Our target was an L,D-transpeptidase family protein from an unclassified Streptomyces, possibly a single domain of it: MAEPPVGGPDTAGRLPGVGERLYAGIPADTGQAVVVYGDAEDSPDSEVVFYEREGSVWYEAGRWWGHNGRAGWTTDHHEGDLRTPVGVFTLTDAGGVLDYPRSGLPYDHNTVSYRVPKGWGEKHRNDFDHVIAIDYNRIPGTPPSDPTRPEGQKKGGGIWMHVDHGDGTSGCVTLPEDGLDYLLYTLEPERRPVVVMGDRENLES

Our starting point was this 76-residue minibinder: DDRRRRIIRRAERFARRLYNRLSDWQQRILQRSRRRGNNRRDRREIRALSDIMMAIREILRFLADLDDGDYDFLER

The two are predicted to dock like this:
């Protein structure tokens, strides 16, 4: 009889800190989940934790500090609100200024589409070395840079996981480059990966 | 250089307006396509609009470099 894999915290059968409302949004056959734990509704600070499922149990496989929208979190995101959308979203496509041949996700290497504008400043230089698209108001299966917004432009979009720059974003989620590297290497389309993200109160609800 | 900056800003505003109009058009096609189901013409039009919109984004990035400015024409 095989021993269960050694894993993360004390939650059997579901993701730590994620209540029934958001957990119900995770497809039953999903085997990989990234949870973004925002500190508070108005906080730009978050912790990104990667879990893999074996059987009915989720095990922690990685953990990093990061940032979210400068104004915090929202359940009703709009262009320009500086908040990160709360919810469960699939992770289907990646890309960046730098190539990543070992990416498990389809990868769009493009030195123009992901170029950081010069005027953003030195701390942003590496922001889009690698990105993972979060499937909010976009077409899954297209490059992260695809501009199509199924729910319209006013609902925003282009919400990515990207390289951290030390402070809050305009709506994206960040983590260190080594965390993105780990996710690019490890996420598998056949495991139906998702991100579950929000401030801790929304996550627990 | 003030004149050059004004010309660059005017070009940026024009490009942003065009981008927004194309996005609105594409959104209308997407809504129509959801009602009608799979349609080869709709898919081609959506793709073409995305290509044009990406080209406009590239123009906006180059205009930002010319002005040495910080342009946030899409949510990041």
């Amino acid at each position: 009889m095989a021993e269960p894999p050694v894993g993360g915290p004390d939650t059997a059968g579901r993701l730590p800190g994620v209540g029934e409302r958001l957990y119900a949004g995770i497809p039953a056959d999903t085997g990989q989940a990234v949870v973004v734990y925002g500190d508070a509704e108005d906080s730009p600070d978050s912790e990104v934790v990667f879990y893999e499922r074996e059987g009915s149990v989720w095990y922690e496989a990685g953990r990093w500090w990061g940032h979210n929208g400068r104004a915090g979190w929202t359940t009703d995101h709009h262009e320009g609100d500086l908040r990160t959308p709360v919810g469960v979203f699939t992770l289907t496509d990646a890309g960046g200024v730098l190539d990543y041949p070992r990416s498990g996700l389809p990868y769009d290497h493009n030195t123009v589409s992901y170029r950081v504008p010069k005027g953003w400043g030195e701390k942003h230089r590496n922001d889009f070395d690698h990105v993972i698209a979060i499937d909010y108001n976009r077409i899954p299966g297209t490059p992260p840079s695809d501009p199509t917004r199924p729910e319209g432009q006013k609902k925003g979009g282009g919400i990515w996981m990207h390289v951290d720059h030390g402070d809050g974003t305009s709506g994206c989620v960040t983590l260190p480059e080594d965390g993105l590297d780990y996710l690019l290497y490890t996420l598998e389309p056949e495991r139906r990966p998702v991100v579950v993200m929000g401030d801790r109160e929304n996550l627990e609800s | 250089d003030d004149r050059r900056r004004r010309i660059i800003r005017r070009a940026e505003r024009f490009a942003r307006r065009l981008y927004n109009r194309l996005s609105d058009w594409q959104q209308r096609i997407l809504q129509r396509s959801r009602r009608r189901g799979n349609n080869r013409r709709d898919r081609r039009e959506i793709r073409a609009l995305s290509d044009i919109m990406m080209a406009i984004r590239e123009i906006l990035r180059f205009l930002a470099d010319l002005d040495d400015g910080d342009y946030d024409f899409l949510e990041r």

The site was mostly loops. The binder's first helix met the target's T148 to Q153, its second helix ran from P147 across to V112 and K118, and its tail reached W120, I159 and S170. Every structure, and every gain, loss or tie, was a computational estimate, never a measurement. Each candidate was built on the incumbent, the best design up to that point. Mutations always refer to the binder, and their contact partners to the target.

## Candidate 1: D70A+E75D+R76F

We begin in the tail, where D70 grazed the target's W120, E75 leaned on I159, and R76 lay against W120 and hydrogen-bonded to S170. Seemingly, predicted affinity was about the same, so the incumbent stayed. F76 settled against F128 and W160, but A70 had no lasting partner and D75 sat near the target's like-charged E79. Gains and losses may have cancelled.

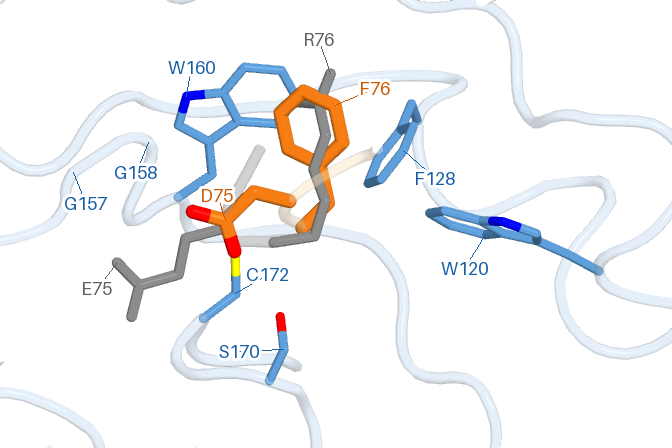
E75D+R76F near the target's W120, F128, W160 and S170, with old side chains gray, new ones orange and target residues blue. Only one of the repeated predictions is pictured each time, with dashes for its possible hydrogen bonds; a bond that most other predictions lack is treated as absent in the text.

## Candidate 2: R47Y

R47, on the second helix, had no stable contact. Basically, R47Y pushed predicted binding nowhere, and it was dropped. The tyrosine found no partner either, suggesting a position that contributed little.

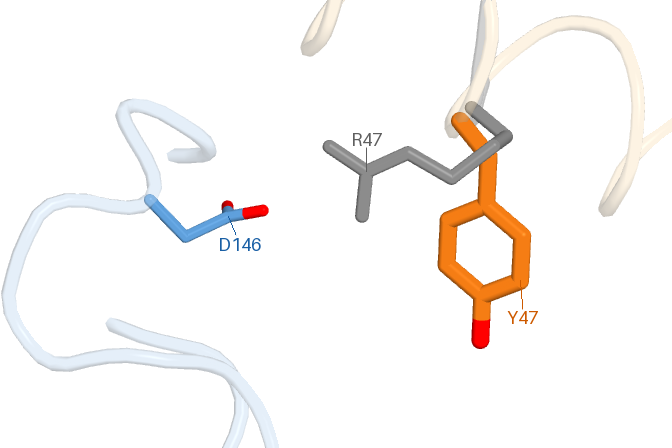
R47Y with the target's D146.

## Candidate 3: Y19P+Q26N+R61Y

Y19 brushed P147 and Q153, Q26 hydrogen-bonded to T148, and R61 bonded to the backbone of S113 and R115. Introducing these mutations sharply decreased predicted affinity, and we kept the incumbent. No reliable complex emerged. Proline disrupts helices, making it a suspect, but the three changes could not be separated.

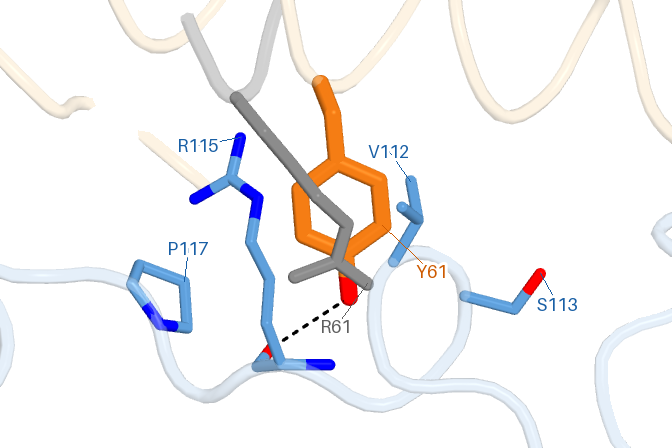
R61Y with the target's V112, S113, R115 and P117.

## Candidate 4: E75N

E75, remember, rested against I159. With E75N installed, the design was predicted to be a superior binder, and it became the incumbent. N75 hydrogen-bonded to the backbone of G157 and G158 and nestled against S170 and C172. A neutral amide can both donate and accept hydrogen bonds, and it probably suited this pocket better than an acid would near the target's E79.

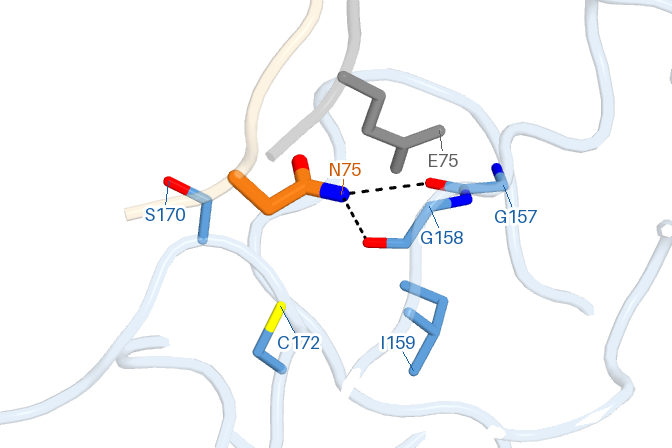
E75N with the target's G157, G158, I159, S170 and C172, the old binder laid onto the new pose.

## Candidate 5: S23P+L74E

S23 sat against Q153, while L74 lay among P117, W120, F128 and W160. Had this pair gone ahead, the incumbent would have been by far the better predicted binder, so it stayed. The variant could not be placed with confidence. A proline in a helix and a charge among aromatic rings were both plausible causes.

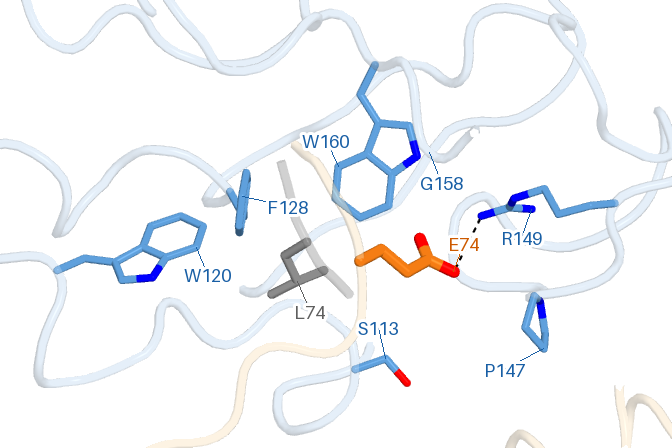
L74E with target residues including W120, F128 and W160.

## Candidate 6: Q27R

Q27 hydrogen-bonded to the backbone of P150 and touched G152. For Q27R, predicted binding deteriorated badly, and the mutation was discarded. With no trustworthy pose, we can only infer that arginine was too long, or unsuitably charged, beside the target's R149.

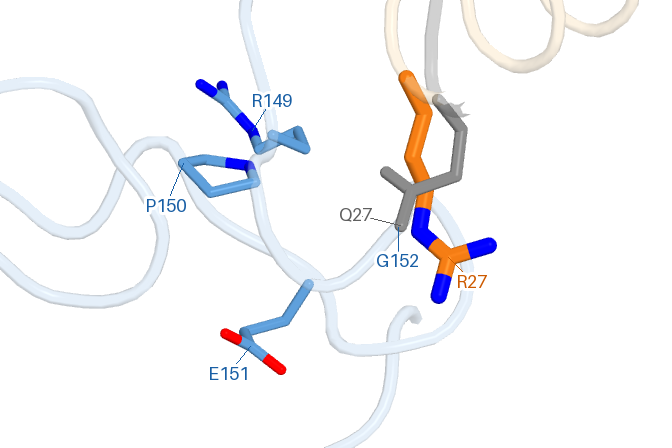
Q27R with the target's R149, P150, E151 and G152.

## Candidate 7: Q26Y

Next door, Q26 both pressed against T148 and hydrogen-bonded to it. Seemingly, the Q26Y variant's computed affinity was far lower, and the incumbent held. No convincing binding mode remained. Glutamine's reach may have mattered, since the shorter asparagine had also appeared in a poorly ranked candidate, albeit with other mutations.

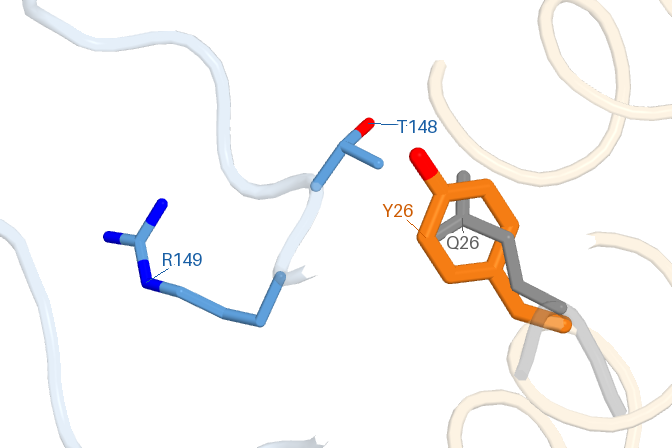
Q26Y with the target's T148 and R149, the variant laid onto the earlier design's pose.

## Candidate 8: L30Q

L30 made only light contact with T148, R149 and P150. Basically, L30Q pushed predicted binding steeply downward, and it was rejected. The complex became uncertain, which such light contacts hardly explain. Perhaps the leucine shielded neighbouring hydrogen bonds or steadied the binder's own helices.

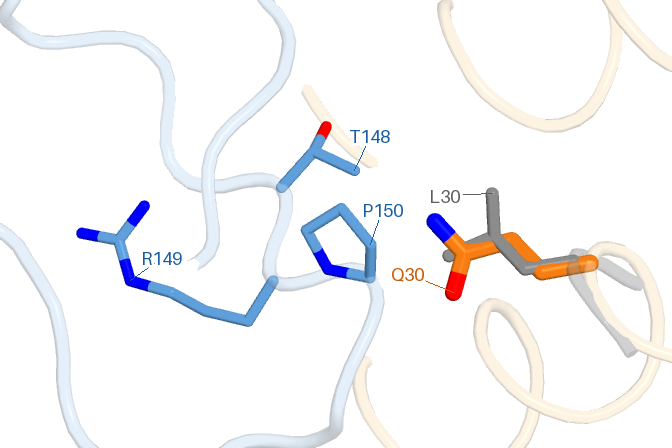
L30Q with the target's T148, R149 and P150, the variant laid onto the earlier design's pose.

## Candidate 9: R76Y

Back in the tail, R76 lay against W120 and H124, its backbone bonding to H165 and S170. Introducing R76Y increased predicted affinity, giving us a new incumbent. Y76 fitted among W120, H124, H165, T169 and S170 and hydrogen-bonded to the target's R70. The ring probably filled the pocket while the hydroxyl added an anchor. Phenylalanine lacks that hydroxyl, although its earlier tie had involved other mutations too.

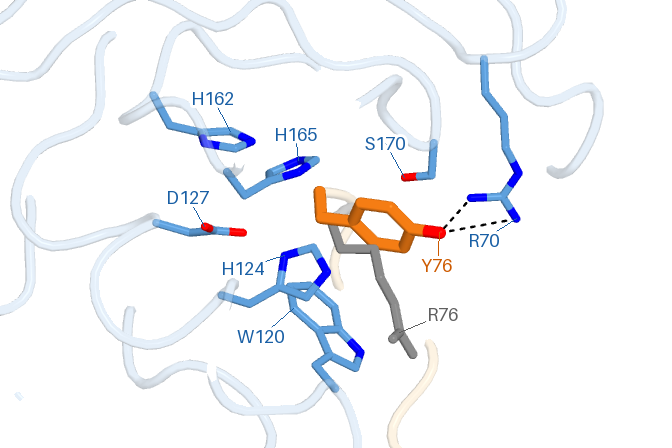
R76Y with target residues including R70, W120, H124, H165 and S170.

## Candidate 10: Q27D

In this incumbent, Q27 only skimmed R149, P150 and G152. With Q27D installed, the design was predicted to be a roughly equivalent binder, and nothing was adopted. D27 stayed loosely near R149, G152 and Q153, while the binder's Q26 lost its hold on T148. The position apparently tolerated a short acid better than a long base.

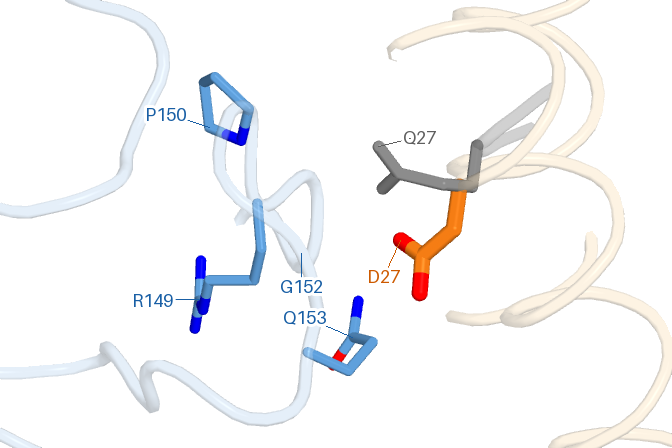
Q27D with the target's R149, P150, G152 and Q153.

## Candidate 11: D68E+Y71K

D68 formed a salt bridge with K118, and Y71 rested on P117. Had these mutations gone ahead, the incumbent would have been the better predicted binder, so we retained it. E68 lost the bridge, K71 merely grazed W120, and the binder's L74 slipped off W120. Lysine may have been unwelcome near the target's basic R115 and K118, but neither mutation was tested alone.

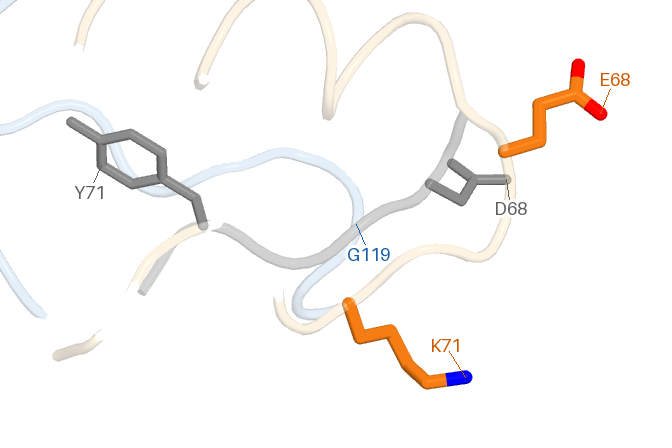
D68E+Y71K with the target's G119, the old binder laid onto the new pose.

## Candidate 12: Q27N

Again we changed Q27, with its faint contacts around P150. For Q27N, predicted binding persisted essentially unchanged, as did the incumbent. N27 gained a hydrogen bond to the backbone of R149, while the binder's R34 lost its bond to P150, possibly an even trade.

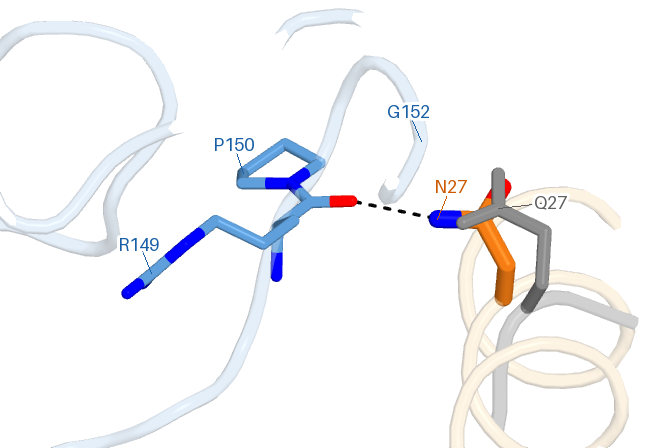
Q27N with the target's R149, P150 and G152.

## Candidate 13: M54L+E58N+Y71A

M54 covered S145 and P147, E58 touched V112, and Y71 lay on P117. Seemingly, this variant's predicted affinity was higher, and all three mutations were carried forward. Each new residue kept its predecessor's partners, and N58 added a hydrogen bond to S113. That bond may have helped, though the credit was shared. The salt bridge from the binder's D68 disappeared here too, so it was apparently dispensable, as was the ring at 71.

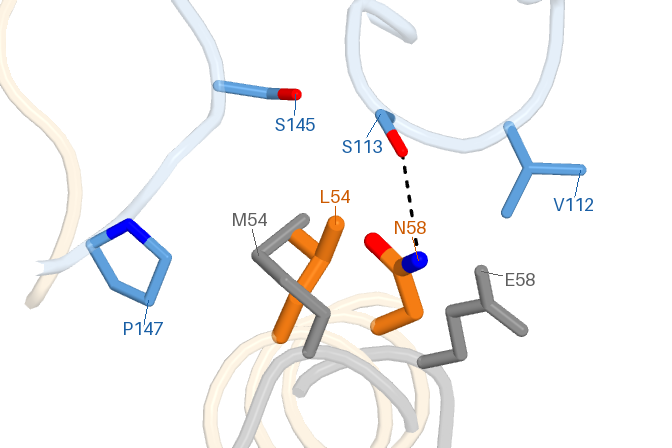
M54L+E58N with the target's V112, S113, S145 and P147.

## Candidate 14: F62D

F62 made glancing contact with R115. Basically, F62D moved predicted binding nowhere, and it was left out. D62 did form a salt bridge with R115, but the binder's N58 lost its bond to S113. Exposed salt bridges often gain little, because both partners must give up water.

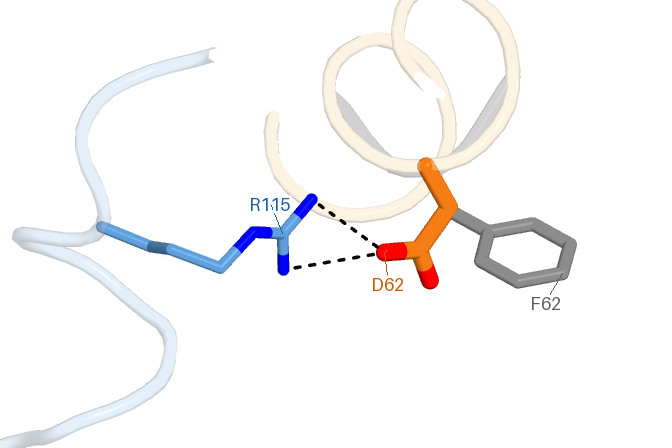
F62D with the target's R115.

## Candidate 15: L30S+D65W+D70W

L30 lightly touched the loop around R149, D65 paired with R115 and bonded to the K118 backbone, and D70's backbone bonded to W120. Introducing these mutations greatly decreased predicted affinity, and the incumbent stood. No dependable pose was found. Losing the leucine might have sufficed, judging from L30Q, and the bulky tryptophans may have added crowding.

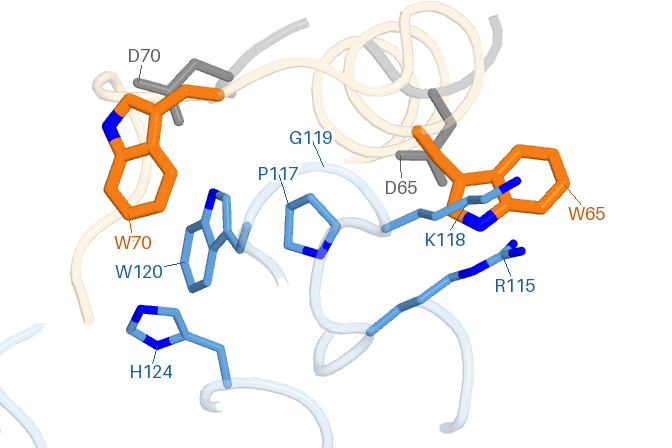
D65W+D70W with target residues including R115, K118 and W120.

## Candidate 16: R34E+D65E+G69N

R34 brushed P150, D65 held R115 and K118, and G69 lay near G119. With these mutations installed, the design was predicted to be a far inferior binder, and it was set aside. E34 had no steady partner, E65 only skimmed R115 through K118, and N69 still just grazed G119. Aspartate's shorter reach may have been essential at 65, or E34 may have been repelled by the target's E151.

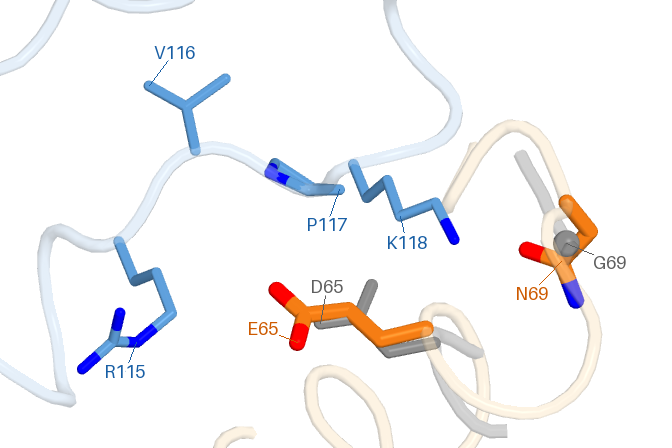
D65E+G69N with the target's R115, V116, P117 and K118.

## Candidate 17: D51R+R61V

D51 had no lasting contact, while R61 bonded to the backbone of S113 and R115 but sat close to R115's positive charge. If this pair went ahead, the prediction said, the incumbent would be outperformed, and so it was adopted. R51 found no partner, and V61 rested against P117. Swapping charge repulsion for a compact hydrophobic contact was the likely benefit, although R51 could have acted indirectly. The much larger tyrosine had appeared at 61 only in a poorly ranked combination.

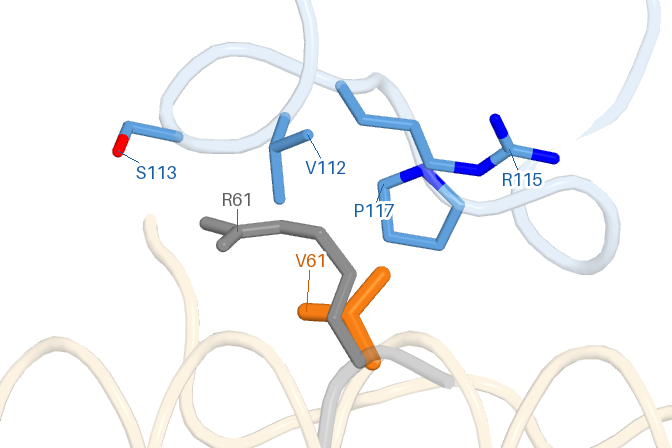
R61V with the target's V112, S113, R115 and P117.

## What the target wanted

The best design carried D51R+M54L+E58N+R61V+Y71A+E75N+R76Y and ranked far above the start, with a confidently predicted interface: DDRRRRIIRRAERFARRLYNRLSDWQQRILQRSRRRGNNRRDRREIRALSRIMLAIRNILVFLADLDDGDADFLNY

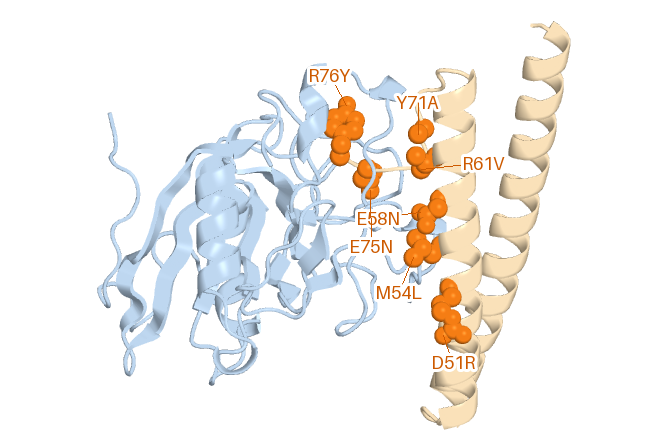
The final complex, with the target pale blue, the binder pale orange and side chains that differ from the start as orange spheres.

So what did the predictions favor? The clearest evidence came from the binder's tail: a small neutral amide at 75 for the target's G157 and S170, and a tyrosine at 76 reaching the target's R70 from between W120 and the histidines. The hydrophobic L74 covered P117 and W120.

Along the second helix, the predictions favored hydrophobic residues at 53 and 54 over P147, an amide at 58 for S113, a compact nonpolar residue at 61, and aspartate at 65 for R115 and K118, though that evidence came from contacts and combined mutations. On the first helix, they favored keeping Q26 and L30 by T148, with S23 facing Q153, R34 facing E151, and a modest amide or acid at 27.

They argued against arginine at 27, tyrosine at 26 and a polar residue at 30. Less directly, they warned against helical prolines, a charge at 74, and positive charges near the target's R115 and K118.